The starting design was a 126-residue nanobody (VHH) set against a largely helical site on a bacterial GlxA family transcriptional regulator with an amidase domain.

Target sequence, possibly one domain of the protein: MSAVGITPATWVEEARVSAARHLLEQGSEAPKQVAAHCGFADADVLRRAFVRHVGVTPAEYRKRFATISE

Starting binder: QVQLQESGGGLVMTGGSLRLSCAVSGRTFSILAVAWFRQAPGKEREFVSGMSWLGGSTYSADSVKDRFTISRDKTKNTVYLQMNSLKPEDTAVYYCAAMLVSGPGLGVRPEDYDYWGQGTQVTVSS

Modelled complex:
Amino acid sequence: MSAVGITPATWVEEARVSAARHLLEQGSEAPKQVAAHCGFADADVLRRAFVRHVGVTPAEYRKRFATISE
Amino acid sequence: QVQLQESGGGLVMTGGSLRLSCAVSGRTFSILAVAWFRQAPGKEREFVSGMSWLGGSTYSADSVKDRFTISRDKTKNTVYLQMNSLKPEDTAVYYCAAMLVSGPGLGVRPEDYDYWGQGTQVTVSS
């Protein structure tokens, strides 16, 4: 029986969200460009996956990260 | 342009342990995940264990998940595979591979990985 909570698809999706998180922390690229750089089909796919794993939108994350890091 | 170099292979008795290393260099900012694959004689390459590059989450094949642990030294771009309780069926050439962020892969097939090391032989004897 497989371990609960992890599949290949979920593992790769988490990896792409982590890459997107990193880009959002370092720059101001548009959501479409962030999605393309991280292997998402489009900005909506990125947004939904990002909310699923992080709990906030990419835009909200960037805003909060900039506030915390200052 | 990512380079991968495996080391740490060798001969070990059944029940023994080995730690493999994968030194990663080049354009590491483009890496989504690093994984270990293995290929036994007469068989296809198979996924062993992988780790997301930035997030650090891991995924391992069921056959090894309770015996092998993947890890990374954050101060070096080096990924490790700790192999415990080794069995003769673990005998194979072990490869380190990198999947790029831009790739559409699922992460567990050899074709999902863009860069490969040369491999290191692991032999488990009775």

Numbering is sequential along each chain. Binder Ala33 (CDR1), Phe47 (framework) and Tyr59 (CDR2) gathered around target Trp11, which also made a backbone hydrogen bond with binder Ser57. Tyr59 extended over target Ile6, Thr7 and Pro8, and binder Val108 also met Pro8. Binder Leu32 lay against target Ala15 and Arg16, binder Ser52 against Ala15, and binder Leu54 against target Ser18, Ala19 and His22. In CDR3, Val101 and Gly103 made backbone hydrogen bonds to Arg16.

All structures and binding effects here were computed, and would need experiments to confirm them.

## Variant 1: position 105

Prediction: Gly105→Val in the binder left binding about as it was. This CDR3 position only grazed target Val12 and Arg16 with either residue, so the added hydrophobic bulk apparently found little to bury. The starting design remained the baseline.

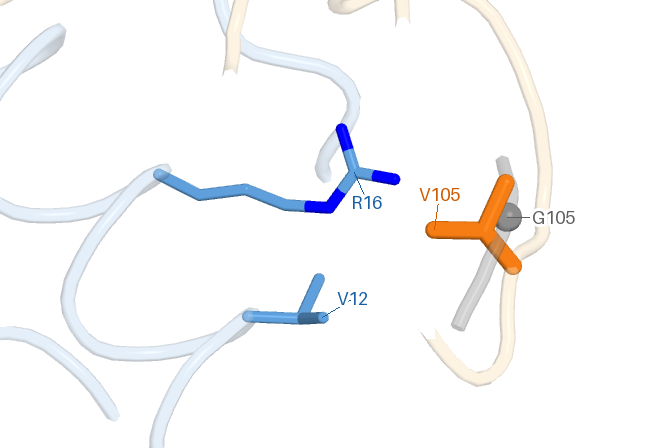
Gly105→Val near target Val12 and Arg16, with the old side chain gray, the new one orange and target residues blue. Throughout, dashed lines are the polar contacts of just the one model drawn; the description keeps to bonds found in a majority of the models.

## Variant 2: positions 57 and 59

Against the target, Ser57→Lys + Tyr59→Phe was predicted to perform worse than the baseline. Both CDR2 residues had engaged target Trp11, but the variant could not be placed reliably. Either the long, charged lysine or the missing tyrosine hydroxyl could have been responsible.

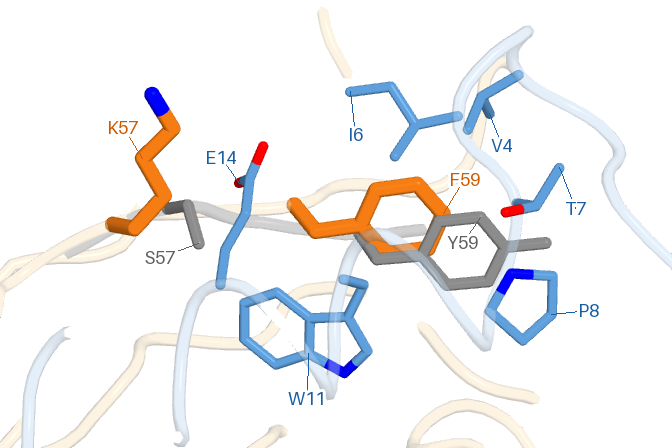
Ser57→Lys + Tyr59→Phe near target Ile6, Pro8, Trp11 and Glu14.

## Variant 3: position 55

For Gly55→Ser, the direction of predicted binding was upward. The CDR2 glycine had only brushed target Ser18, whereas serine hydrogen-bonded to target Glu14. A small hydroxyl is a good partner for a carboxylate, which probably explained the gain. This variant became the baseline.

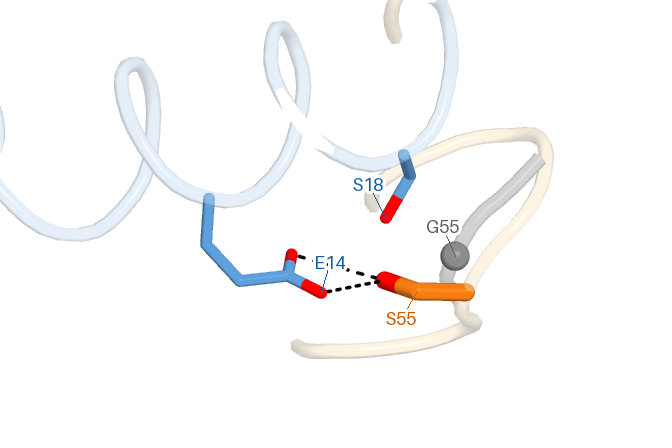
Gly55→Ser beside target Glu14 and Ser18.

## Variant 4: positions 54 and 55

Leu54→Trp + Ser55→Gln in the binder weakened predicted binding. Tryptophan covered the same target residues as leucine: Ser18, Ala19 and His22. Glutamine rested against target Glu14 without serine's hydrogen bond. That loss was a plausible cause, although the two substitutions were not separated.

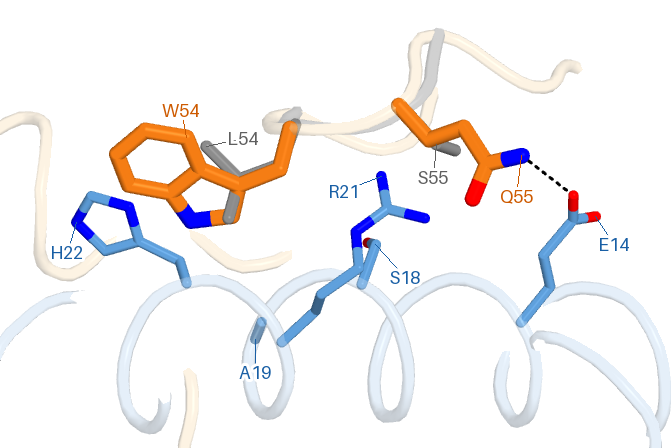
Leu54→Trp + Ser55→Gln with target Glu14, Ser18, Ala19 and His22.

## Variant 5: position 50

The Gly50→Glu variant was predicted to perform far worse than the baseline. This CDR2 glycine had sat just within reach of target Trp11, and glutamate gave no dependable pose. A charged side chain probably fitted poorly so close to the packed indole ring.

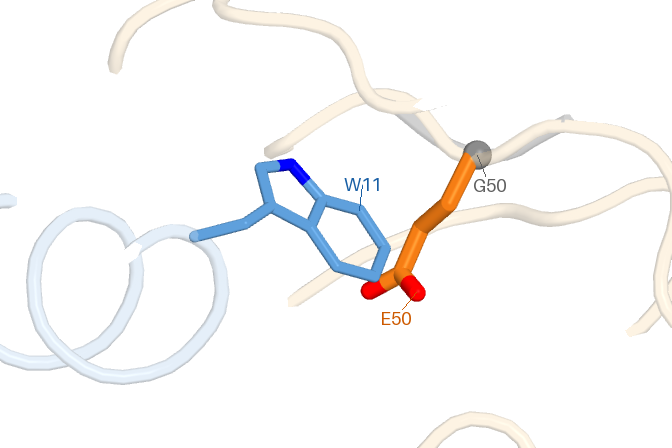
Gly50→Glu laid onto the earlier design's pose, beside target Trp11.

## Variant 6: positions 34 and 99

For Val34→Ser + Met99→Gly, predicted binding moved sharply downward. Neither Val34 in CDR1 nor Met99 in CDR3 had touched the target consistently, so contacts did not explain the result. The variant's placement was uncertain; removing hydrophobic side chains may have undermined the loops' internal support.

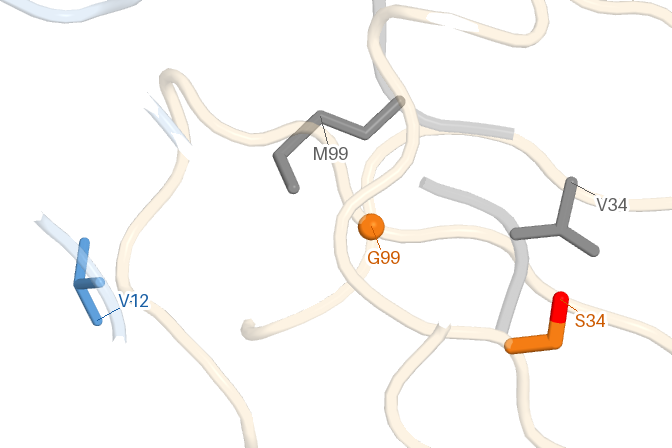
Val34→Ser + Met99→Gly with target Val12.

## Variant 7: positions 59 and 106

Prediction: Tyr59→Lys + Leu106→Gln in the binder greatly weakened binding. Tyrosine had spanned target Ile6, Thr7, Pro8 and Trp11, while the CDR3 leucine skimmed target Pro8, Ala9 and Val12. No reliable complex emerged. Flexible polar side chains probably suited this mostly nonpolar patch poorly, though neither was tested alone.

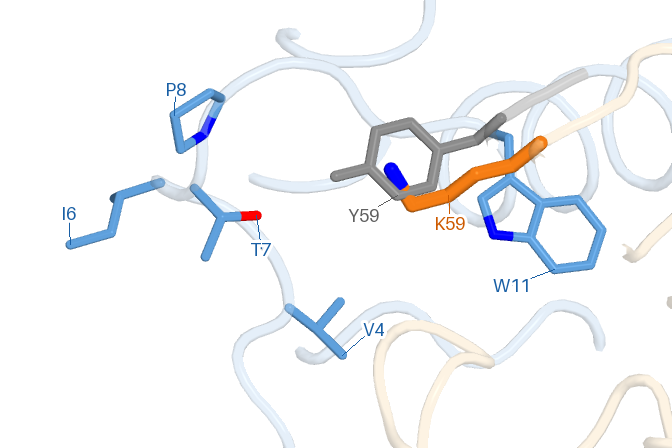
Tyr59→Lys near target Ile6, Thr7, Pro8 and Trp11.

## Variant 8: position 55

Against the target, Ser55→Ile was predicted to fare worse than the baseline. Isoleucine leaned on target Glu14 and Ser18, but its side chain could not donate a hydrogen bond. Together with the glycine and glutamine results, this suggested that serine's bond mattered more than added bulk.

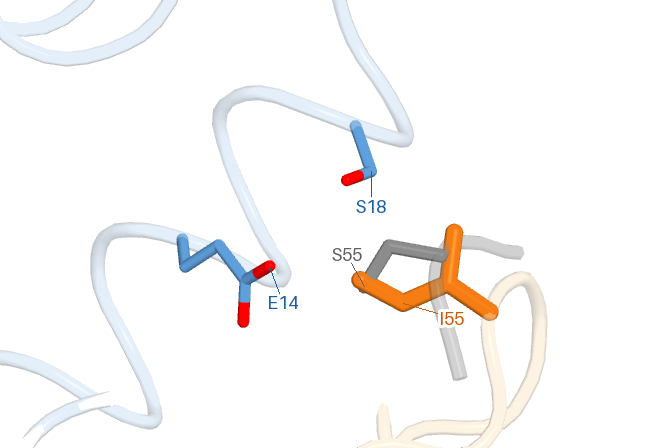
Ser55→Ile beside target Glu14 and Ser18.

## Variant 9: position 103

With Gly103→Tyr, the direction of computed binding was downward. The backbone hydrogen bond from this CDR3 position to target Arg16 persisted, and the ring gained no target partner. The contacts left the decline unexplained.

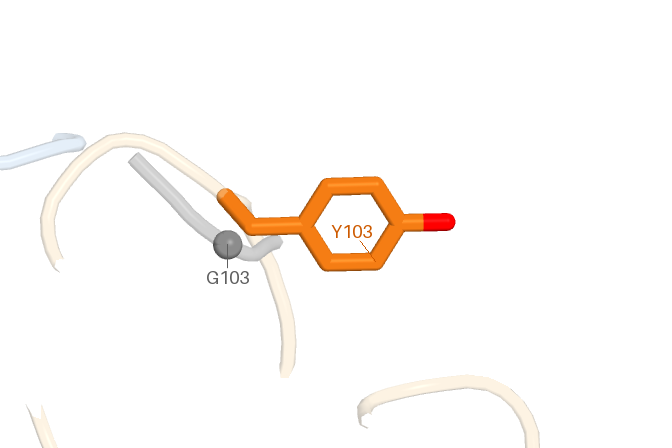
Gly103→Tyr, with no target residue close enough to be drawn.

## Variant 10: position 32

Leu32→Phe in the binder greatly weakened modelled binding. The CDR1 leucine had fitted against target Ala15 and Arg16, whereas phenylalanine left the pose unresolved. Both are hydrophobic, so the likely problem was shape: a broad, rigid ring may not have fitted against the helix.

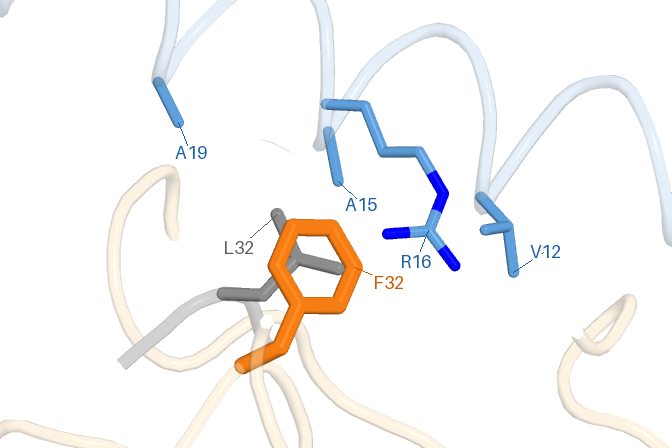
Leu32→Phe near target Val12, Ala15, Arg16 and Ala19.

## Variant 11: position 52

The Ser52→Pro variant performed worse than the baseline in the prediction. Proline kept the contact with target Ala15 and added Trp11. However, binder Leu54 lost target Ser18, and the backbone hydrogen bond of binder Ser57 switched from target Trp11 to Glu14. Proline's constrained backbone may have reshaped CDR2 unfavorably.

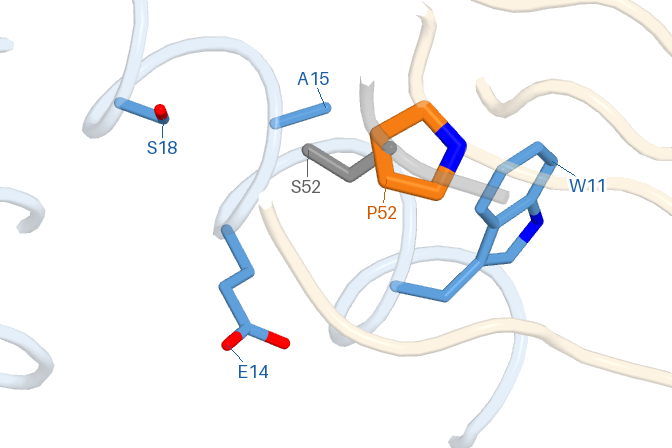
Ser52→Pro with target Trp11, Glu14, Ala15 and Ser18.

## Variant 12: position 33

For Ala33→Leu, predicted binding moved upward. This CDR1 position lay against target Trp11 both before and after. The larger aliphatic side chain probably filled the space beside the indole more completely. Leu33 joined Ser55 in the baseline.

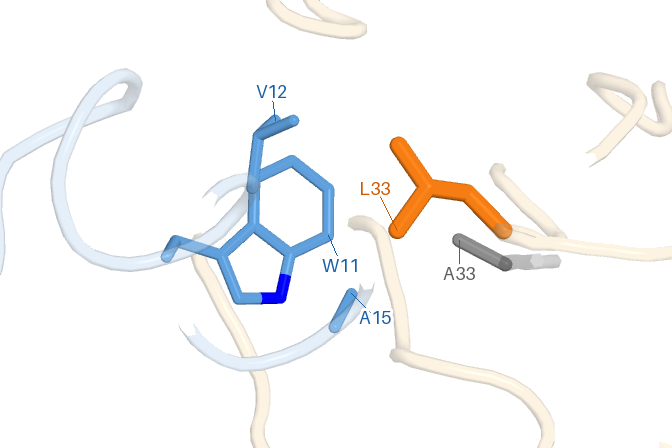
Ala33→Leu beside target Trp11, Val12 and Ala15.

## Variant 13: positions 32 and 105

Prediction: Leu32→Phe + Gly105→Ser in the binder greatly weakened binding. In the baseline, Leu32 met target Ala15 and Arg16, and Gly105 now made a backbone hydrogen bond to Arg16. The variant had no trustworthy pose. Phe32 alone had behaved similarly, making it the likelier cause; the serine's effect remained unknown.

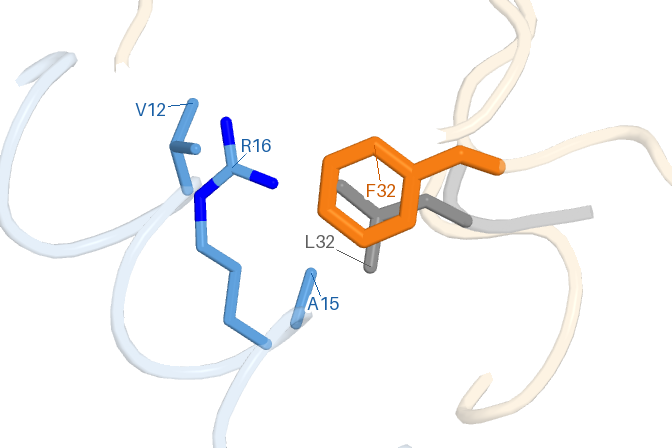
Leu32→Phe near target Val12, Ala15 and Arg16.

## Variant 14: positions 102 and 103

Against the target, Ser102→Gly + Gly103→Ser was predicted to outperform the baseline. Ser102 had only grazed target His37 and Gly39, whereas Gly102 formed a backbone-to-backbone hydrogen bond with His37. Position 103 kept its backbone bond to target Arg16, though binder Val101 lost its own. Glycine's flexibility may have let CDR3 approach His37, but neither substitution was isolated. Both were carried forward.

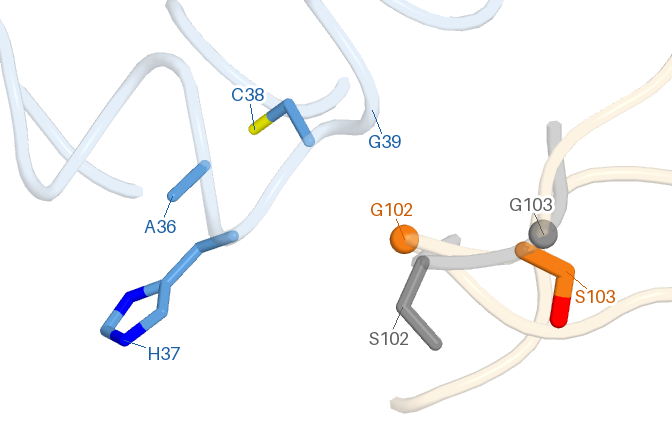
Ser102→Gly + Gly103→Ser near target Ala36, His37, Cys38 and Gly39.

## Variant 15: positions 52 and 106

With Ser52→Asp + Leu106→Gly, predicted binding went downward. Aspartate still touched target Ala15, but binder Ser55 lost its hydrogen bond to target Glu14. Leu106 had by now settled against target Pro8 and Ala9, while glycine merely brushed Pro8 and Val12. Lost packing, an added negative charge near Glu14, or both could have contributed.

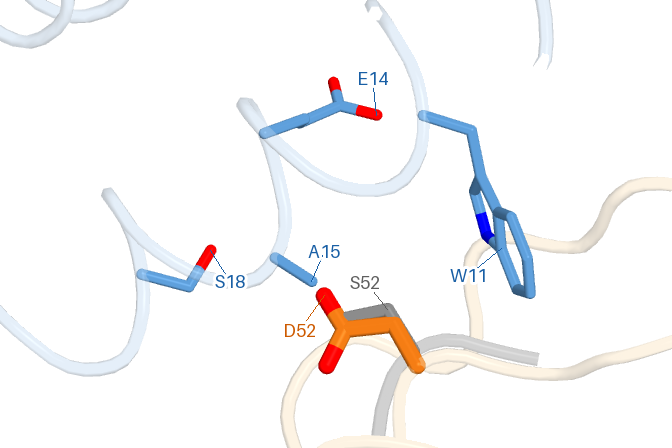
Ser52→Asp with target Trp11, Glu14, Ala15 and Ser18.

## Variant 16: position 57

Ser57→Asp in the binder left predicted binding roughly unchanged. The backbone bond to target Trp11 survived, but the hydrogen bond that serine now made to target Glu14 gave way to contact between like charges. Binder Val101 gained packing against target His37, perhaps offsetting the repulsion. The baseline was retained.

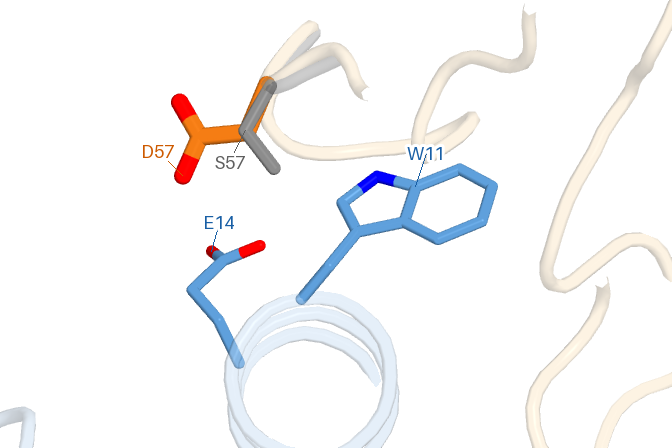
Ser57→Asp beside target Trp11 and Glu14.

## The final design

The best design was variant 14, carrying Ala33→Leu + Gly55→Ser + Ser102→Gly + Gly103→Ser. It was predicted to bind far better than the start, with a confidently modelled interface.

Final binder: QVQLQESGGGLVMTGGSLRLSCAVSGRTFSILLVAWFRQAPGKEREFVSGMSWLSGSTYSADSVKDRFTISRDKTKNTVYLQMNSLKPEDTAVYYCAAMLVGSPGLGVRPEDYDYWGQGTQVTVSS

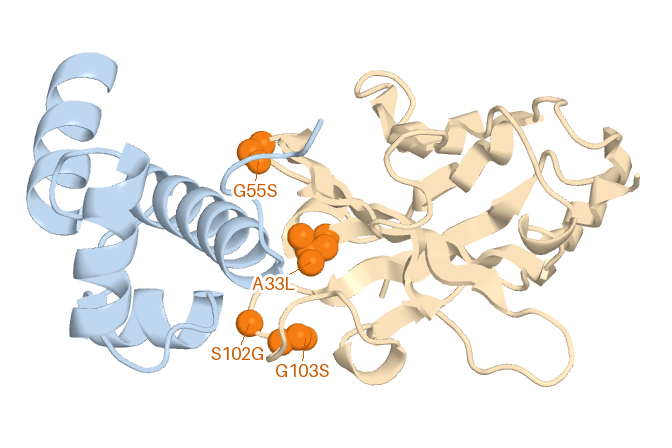
The final complex, with the target pale blue, the binder pale orange and side chains that differ from the start as orange spheres.

## What the target wants

The predictions favored hydrophobic packing around target Trp11, supplied by binder Leu33, Phe47 and Tyr59, with binder Leu106 and Val108 covering target Pro8. Along the helix, the preferred design had leucines at binder positions 32 and 54, serine at 52, and a small hydrogen-bond donor at 55 for target Glu14. Binder position 57 accepted serine or aspartate. CDR3 bonded through its backbone, from Gly102 to target His37 and from Ser103 and Gly105 to target Arg16.

In the binder, the predictions disfavored phenylalanine at 32, glutamate at 50, proline at 52, isoleucine at 55 and tyrosine at 103. Paired substitutions also argued, less directly, for keeping Val34, Tyr59, Met99 and Leu106.